# Fitting a nanobody to an acidic face of a PPC domain

A surface rich in carboxylates poses a chemical problem: binding strips water from charged groups, and the binder has to compensate with salt bridges, hydrogen bonds or nonpolar packing. Our target, a PPC domain-containing protein from an Actinomycetes bacterium, offered such a surface, with acidic loops beside a helix and some hydrophobic side chains.

The target sequence: MRTYPSDDGRAAFVSLERDEDLMDGLNLAVAELGFRAATLQVIGGLEEAALGYLDPSTQEYVRTTTGHVEIASGLGNVSVRDGEPFIHLHLVVSGIDGSARGGHAMDGCRAFVVEAYLRELTGPPPVRLPVEGMALKVWPGTPPTAS

The starting nanobody, 126 residues long: QVQLVESGGGLVQAGGSLRLSCAASGRTDSISRMGWFRQAQGKEREFVATIRWSGGRTYYTNSVKGRFTISRDDATNTVYLQMNSLKPEDTAIYYCAARKPNGFGNIIHPNSYDYWGQGTQVTVSS

Co-folded model of the target and the binder:
Amino acid sequence: MRTYPSDDGRAAFVSLERDEDLMDGLNLAVAELGFRAATLQVIGGLEEAALGYLDPSTQEYVRTTTGHVEIASGLGNVSVRDGEPFIHLHLVVSGIDGSARGGHAMDGCRAFVVEAYLRELTGPPPVRLPVEGMALKVWPGTPPTAS
Amino acid sequence: QVQLVESGGGLVQAGGSLRLSCAASGRTDSISRMGWFRQAQGKEREFVATIRWSGGRTYYTNSVKGRFTISRDDATNTVYLQMNSLKPEDTAIYYCAARKPNGFGNIIHPNSYDYWGQGTQVTVSS
Repeated sequence: MRTYPSDDGRAAFVSLERDEDLMDGLNLAVAELGFRAATLQVIGGLEEAALGYLDPSTQEYVRTTTGHVEIASGLGNVSVRDGEPFIHLHLVVSGIDGSARGGHAMDGCRAFVVEAYLRELTGPPPVRLPVEGMALKVWPGTPPTAS
Repeated sequence: QVQLVESGGGLVQAGGSLRLSCAASGRTDSISRMGWFRQAQGKEREFVATIRWSGGRTYYTNSVKGRFTISRDDATNTVYLQMNSLKPEDTAIYYCAARKPNGFGNIIHPNSYDYWGQGTQVTVSS
């Protein structure tokens, strides 16, 4: 993983080495840059993709894997969870026949070529908190109108 | 359930070497990676090294890069940390950690790991 920060340090391009795990590389980049809140965009190709679907009936991720794909779209954010920066990333990937599939980027996305853009959001970061009846930690919803 | 047991800690002179072992037992097919963290007296637990179970990709903290080597033995579900050129600042309790396949979060953060060993003391004398 390599970062290419802007002069003001508030944005960066990121590249991954071939065979590097997508989420590992992006998490290491976020830590190196010191971002606690950011937008994230990703394009490139994966030798293997692992995508998750949160099944609302079980509250568990259904994992699917693919072979070599293009990253047609990668959109996500950085926020805070359990006091640490946390990446939430969704992908749309396409196969050789042009078929597309998508989901939550999981551990196990192996890079062929990955090019990412991170833009820091200044101010207090969003914080992911537990919500009763949900397996996910989410942003808490509408901010308080008064203290 | 996954159980992690560390071994190989001890007292060593600066410039010496130690090899730590971490044996995993139980539902080891539910592990995506294993790693080592350390905690010096009065400090927070810090990342040392991690190895991805599939493909064996490794990551190291900068202060140990080139001195420490993480490796695994698939037959025994064991992870090793070979520590060479040890320095007094390497003195800490070393913890083995493991993460589930559906885990999220940065591999350098303790909160991204689901299972922990009891730790083994490494002391490096000057």

Structures and binding changes alike were computed predictions of each variant's interface, never measurements. Numbering runs sequentially along each chain, without an antibody scheme.

At the start, the binder's Arg33 (CDR1), Arg52 and Arg57 (CDR2) and Arg99 (CDR3) formed salt bridges among the target's Glu17, Asp21, Asp24 and Asp107. Farther along CDR3, the binder reached the target's Asn27, Leu28 and Phe86. Each trial modified the incumbent, the best design up to that point, and was compared with it.

## Trial 1: P101W/I108Y

P101W/I108Y, both in CDR3: predicted to be a much worse binder. The binder's Pro101 had grazed the target's Arg63 and Asp107, and its Ile108 had grazed Leu28 and Ala31. With large aromatics at both positions, no reliable pose emerged, so the contacts offered no explanation.

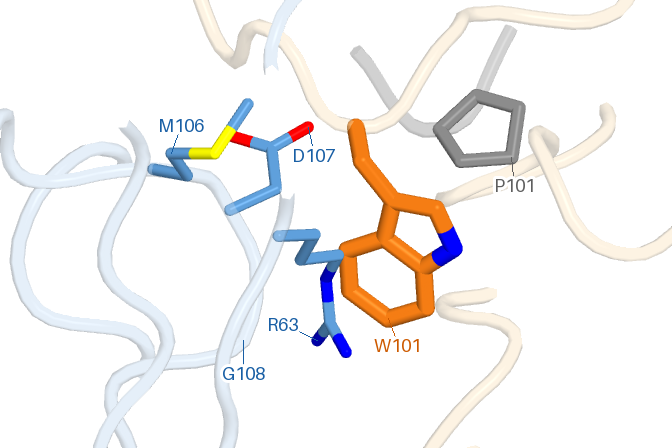
P101W near target Arg63, Met106 and Asp107, with the old side chain gray, the new one orange and target residues blue. In every panel, a dashed line is a polar contact in that particular model; the description keeps to bonds found in a majority of the models.

## Trial 2: F104L/H109T

What F104L/H109T did, basically, was leave predicted binding about where it was. In CDR3, leucine kept the phenylalanine's packing on the target's Phe86, His104 and Met106, though not Tyr61. Thr109 still rested on the target's Glu84, without the histidine's hydrogen bond. Neither ring seemed essential, but the incumbent stayed.

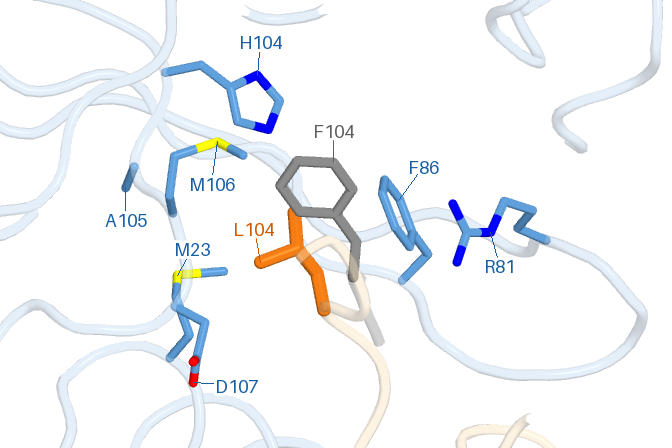
F104L with target Arg81, Phe86, His104 and Met106.

## Trial 3: W53L/R57F

With W53L/R57F in place, the binder was predicted to outbind the incumbent. Both positions lay in CDR2, and 53 had no steady contact before or after. Phe57 traded the arginine's salt bridge with the target's Glu17 for packing across Glu17, Asp19 and Glu20. Acidic residues have carbon atoms too, and a ring lying over them may be worth more than an exposed ion pair. The pair was carried forward.

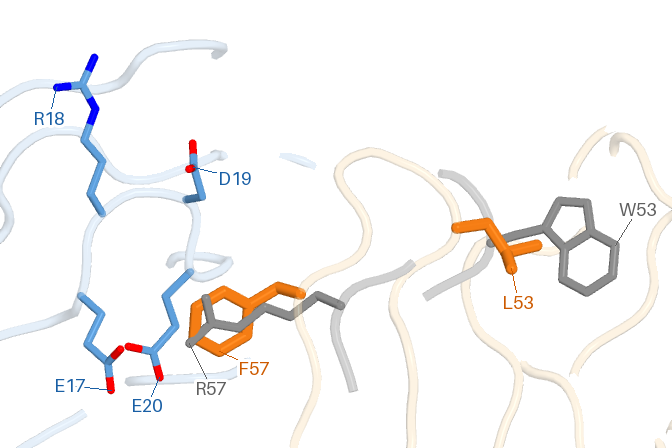
R57F and W53L with the target loop from Glu17 to Glu20.

## Trial 4: G105Y/N106R

The binder bearing G105Y/N106R was expected to stick far less well than the incumbent. In CDR3, Tyr105 hydrogen-bonded to the target's Asp82 and Arg106 paired with Glu84. But the binder's Asn106 had packed on the target's Asn27 and hydrogen-bonded to its backbone. Those contacts went, as did the bridge from binder Arg52 to target Asp107. The new polar contacts apparently did not compensate.

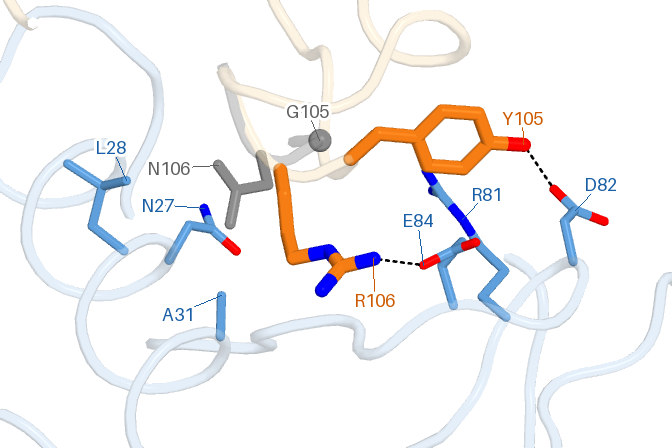
N106R and G105Y with target Asn27, Asp82 and Glu84.

## Trial 5: F57T/G105L

Of the two, the incumbent and the F57T/G105L variant, the better predicted binder was the incumbent, by far. Threonine replaced the ring covering the target's acidic loop, and leucine replaced a glycine beside the target's Asn27. Lost packing or a strained CDR3 could have been responsible, but there was no dependable pose to inspect.

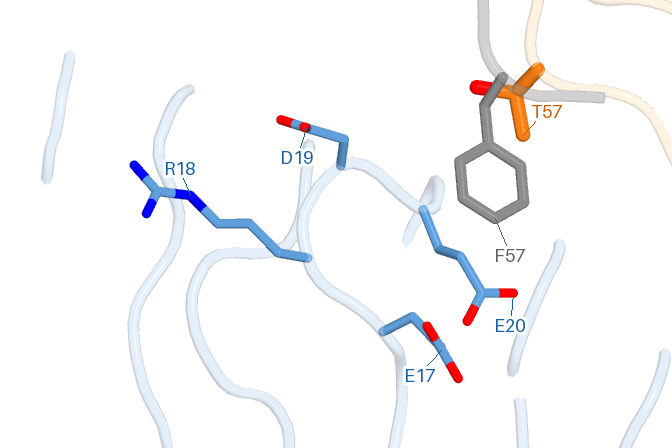
F57T beside target Glu17, Arg18, Asp19 and Glu20.

## Trial 6: Y59F/R99D

Y59F/R99D: a much weaker binder, by prediction. Without its hydroxyl, CDR2 residue 59 lost a hydrogen bond to the target's Glu20, and its ring no longer reached Leu28. Arg99 had bridged to the target's Asp24, whereas aspartate found no steady partner. Placing a negative charge near this acidic patch was plausibly costly.

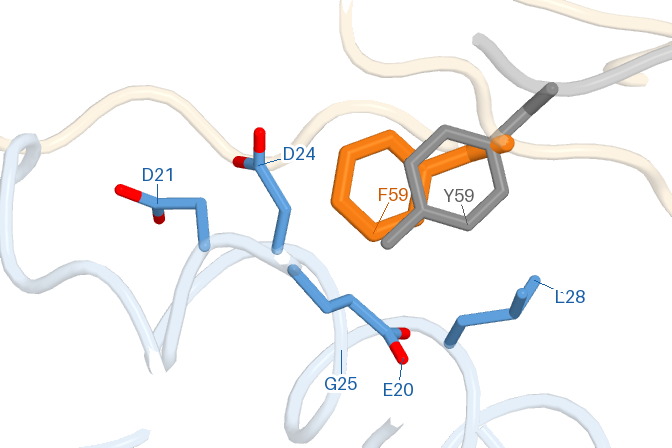
Y59F with target Glu20, Asp21, Asp24 and Leu28.

## Trial 7: F57R/F104L

What F57R/F104L did was reduce predicted binding. Arg57 recovered its salt bridge with the target's Glu17 but gave up the ring's broader packing. Leu104 packed on the target's Tyr61, Phe86, His104 and Met106. Since F104L had been tolerated in trial 2, albeit with another partner, suspicion fell on the loss of Phe57.

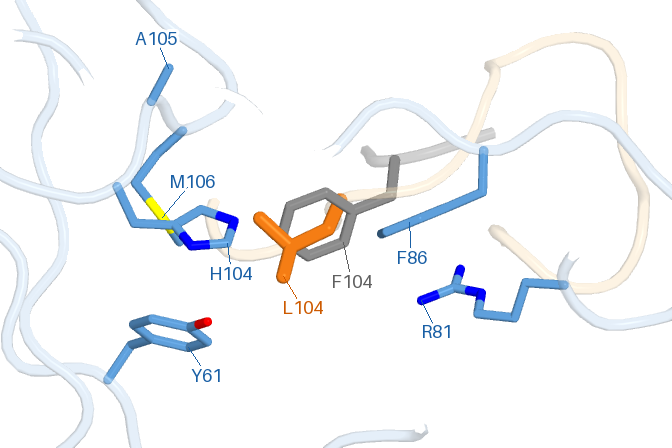
F104L with target Tyr61, Phe86, His104 and Met106.

## Trial 8: F104Q/I107V

With F104Q/I107V in place, the binder appeared in the model to outbind the incumbent. Gln104 still packed on the target's Phe86 and added a hydrogen bond to the backbone of Ile87, in a strand. A glutamine can offer both a carbon stem and a polar tip. The binder's Val107 kept the isoleucine's packing on the target's Asp24 and Leu28.

Elsewhere, binder Arg52 gained a bridge to Asp24, the Gly103 backbone bonded to Asn27, and Ile108 settled on Leu28. Neither substitution could be credited alone, and both were kept.

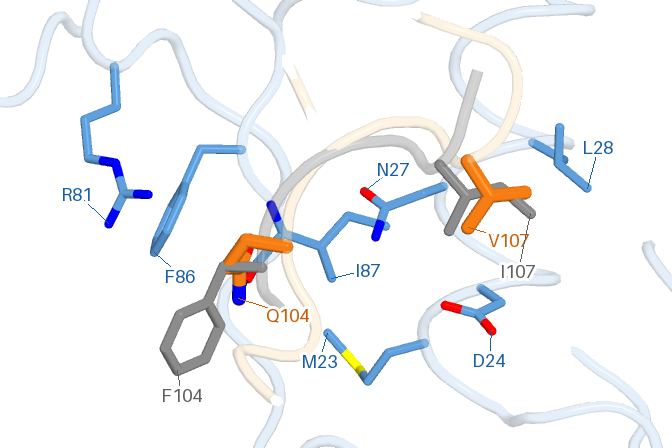
F104Q and I107V with target Asp24, Asn27, Leu28, Phe86 and Ile87.

## Trial 9: R52F/P101V

The binder bearing R52F/P101V was predicted to hold the target much more weakly than the incumbent. Arg52 had bridged the target's Asp21, Asp24 and Asp107; phenylalanine merely packed on Asp107 and Gly108. Val101 made a backbone hydrogen bond to the target's Arg63, while binder residues 107 and 108 left Leu28. Unlike position 57, position 52 faced a cluster of carboxylates that probably needed a cation.

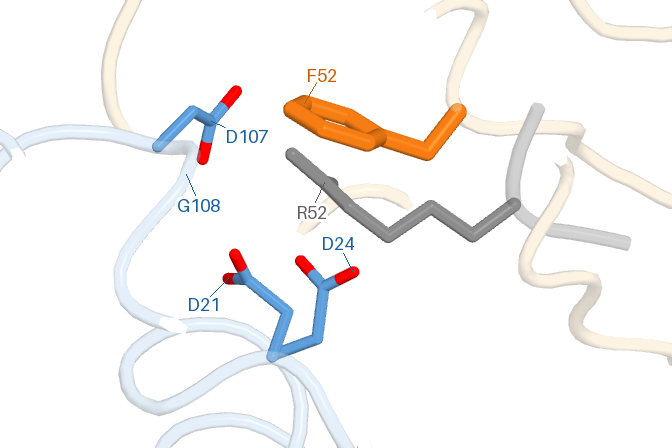
R52F with target Asp21, Asp24, Asp107 and Gly108.

## Trial 10: R33K/Y59L

Between the incumbent and the R33K/Y59L variant, the prediction strongly favored the incumbent. Lys33 kept the bridge to the target's Asp24 and added Asp107, but Leu59 lost the tyrosine's hydrogen bond and packing with Glu20. The pose shifted, and binder Arg52 and Arg99 both let go of Asp24. Conserving the charge at 33 was not enough to preserve the arrangement.

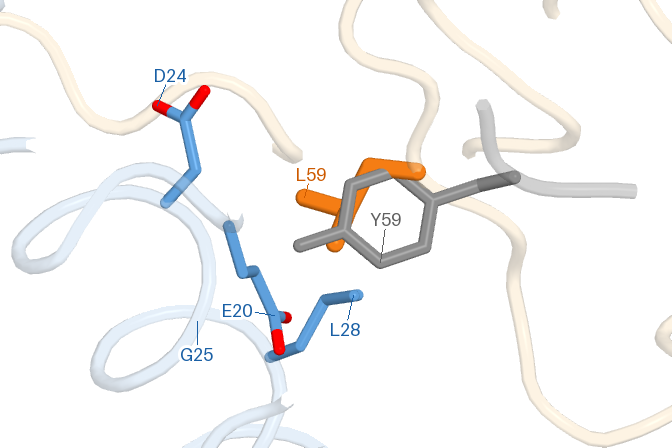
Y59L with target Glu20, Asp24 and Leu28.

## Trial 11: G103N/I108F

G103N/I108F: probably a far worse binder, according to the model. Phe108 packed on the target's Leu28, as isoleucine had. Asn103, however, lost the glycine's backbone hydrogen bond to the target's Asn27. The pose moved, pulling binder Gln104 off Phe86 and Arg52 and Arg99 off Asp24. The loop may have needed glycine's conformational freedom.

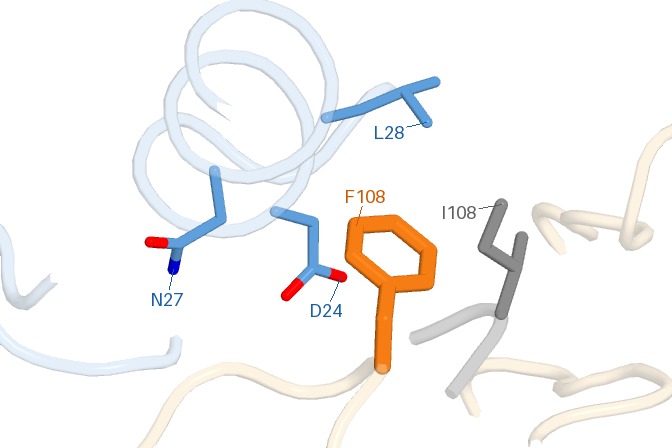
I108F with target Asp24, Asn27 and Leu28.

## Trial 12: F57T/N106E

What F57T/N106E did was sharply reduce predicted binding. It removed the ring from the target's acidic loop and put a carboxylate where the binder's Asn106 had brushed the target's Asn27, Leu28 and Ala31. No trustworthy pose resulted, leaving the cause unresolved.

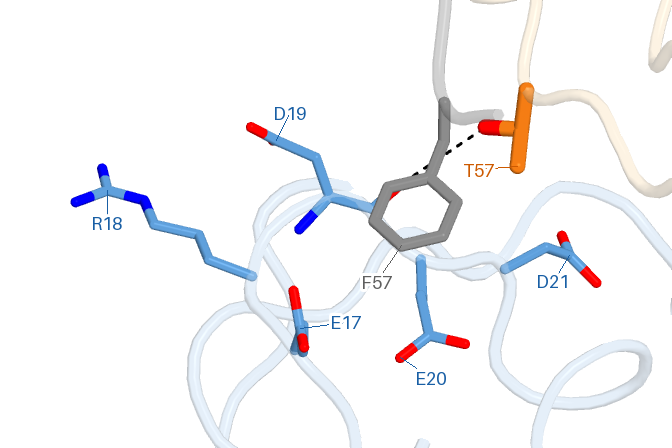
F57T beside the target loop from Glu17 to Asp21.

## Trial 13: F57P/P101K

With F57P/P101K in place, the binder was computed to underperform the incumbent. Pro57 retained packing on the target's Glu20 alone, and the binder's nearby Tyr59 lost its hold on that residue. Lys101 formed no salt bridge and only skimmed the target's Arg63 and Met106. Reduced coverage of the acidic loop again offered a plausible explanation.

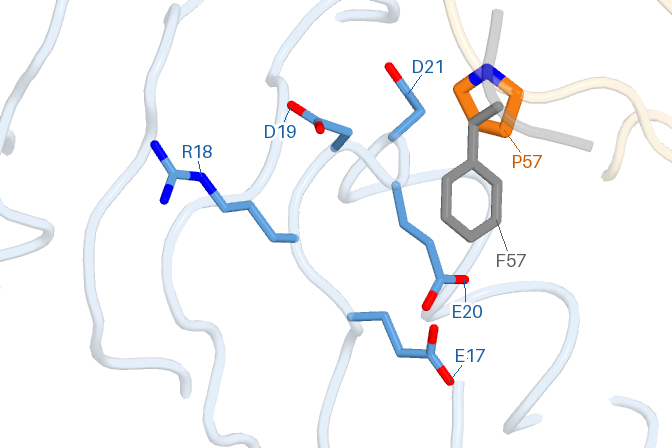
F57P with target Glu17, Asp19, Glu20 and Asp21.

## Trial 14: I108F/N111G

The binder bearing I108F/N111G was predicted to stick better than the incumbent. Phe108 kept the packing on the target's Leu28, a natural hydrophobic partner, and CDR3 position 111 had no steady contact either way. Binder Arg99 and Val107 actually lost their contacts with Asp24, so the contacts did not explain the gain. This variant became the incumbent, and its tolerance of Phe108 pointed to G103N as the likelier problem in trial 11.

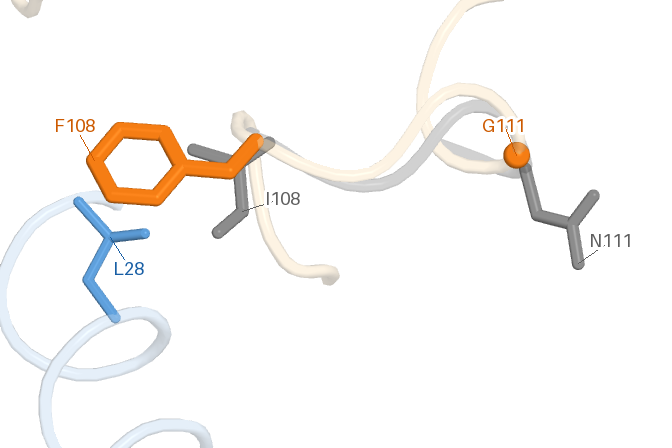
I108F and N111G with target Leu28.

## Trial 15: S32I/F57T

Of the incumbent and the S32I/F57T variant, the incumbent was by far the better predicted binder. Ile32, in CDR1, packed on the target's Asp107, which serine had only brushed. Thr57 hydrogen-bonded to the backbone of the target's Asp19 but lost the ring's packing. The pose shifted, and binder Arg52 lost both Asp24 and Asp107. Isoleucine may have intruded on that charge network, though every variant carrying Thr57 had fared badly.

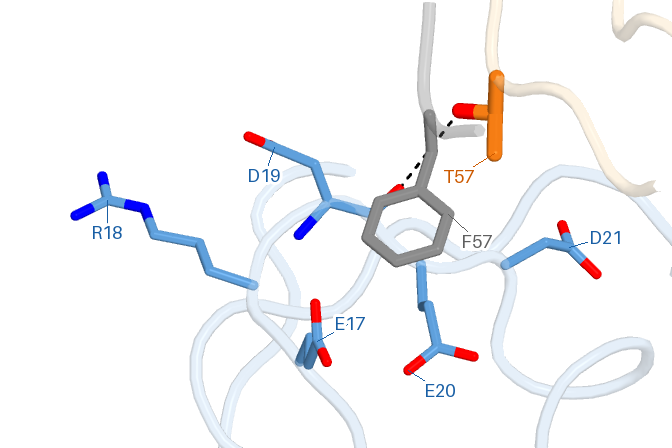
F57T with target Glu17, Asp19, Glu20 and Asp21.

## Trial 16: R52Q/G103D

R52Q/G103D: expected to be a much poorer binder. Gln52 offered a hydrogen bond to the target's Asp21 in place of the arginine's salt bridges. Asp103 paired with the target's Arg81 and packed on His104, but gave up the backbone bond to Asn27. That new ion pair apparently could not offset the losses.

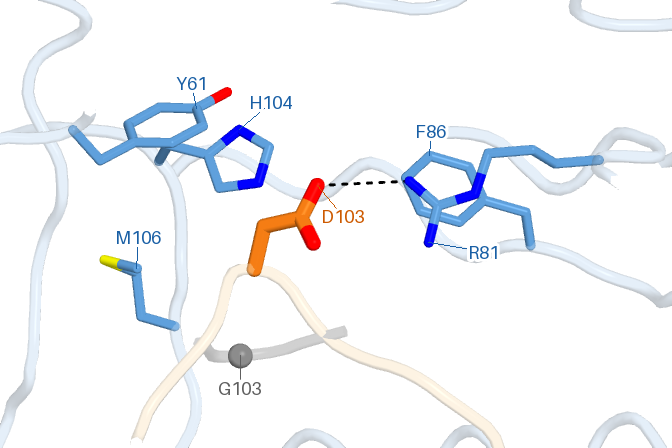
G103D with target Arg81, Phe86 and His104, the old binder overlaid on the new pose.

## Trial 17: P101M/Q104L

What P101M/Q104L did was cut predicted binding substantially. The binder's Pro101 had by now packed on the target's Asp107; methionine went to Arg63 instead. Leu104 packed on the target's Tyr61 and Phe86 but lost the hydrogen bond to Ile87. As the pose shifted, binder Gly103 left Asn27 and Arg52 left Asp24. Leucine had been tolerated earlier, so losing proline's rigidity may have mattered alongside losing the amide.

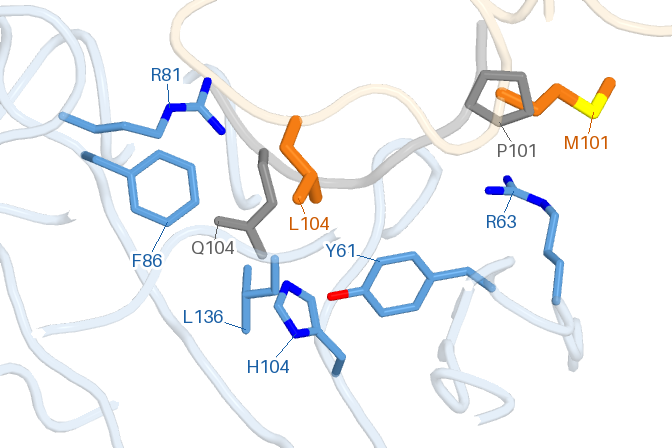
Q104L and P101M with target Tyr61, Arg63 and Phe86, the old binder overlaid on the new pose.

## What this target wants from a binder

The best design came from trial 14 and carried W53L/R57F/F104Q/I107V/I108F/N111G. It was predicted to bind far better than the start, with a confidently modelled interface.

Its sequence: QVQLVESGGGLVQAGGSLRLSCAASGRTDSISRMGWFRQAQGKEREFVATIRLSGGFTYYTNSVKGRFTISRDDATNTVYLQMNSLKPEDTAIYYCAARKPNGQGNVFHPGSYDYWGQGTQVTVSS

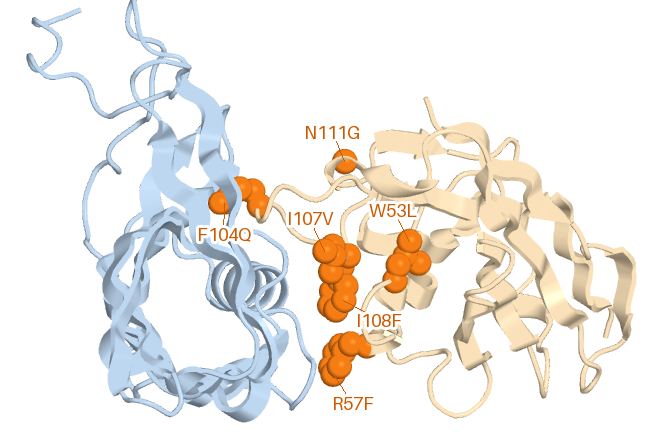
The final complex, with the target pale blue, the binder pale orange and side chains that differ from the start as orange spheres.

The predictions favored positive charge where the target's carboxylates converged: binder Arg52 among Asp21, Asp24 and Asp107, supported by Arg33 on Asp24. Along the target's loop from Glu17 to Glu20, they favored aromatics, with Phe57 covering the loop and Tyr59 hydrogen-bonding to Glu20 while packing on Leu28.

In CDR3, they favored hydrophobic side chains at binder positions 107 and 108 against the target's Leu28, and a glutamine at 104 that could pack on Phe86 and bond to the Ile87 backbone. Binder Pro101 against Asp107 and Gly103 beside Asn27 completed the interface, probably helping to shape the loop.

Substitutions always came in pairs, so individual attributions remained inferences. Still, the predictions argued against neutralizing binder position 52, shrinking 57, replacing Tyr59, Pro101 or the glycines at 103 and 105, and adding acids at 99, 103 or 106. They did not favor new salt bridges that came at the expense of the existing fit.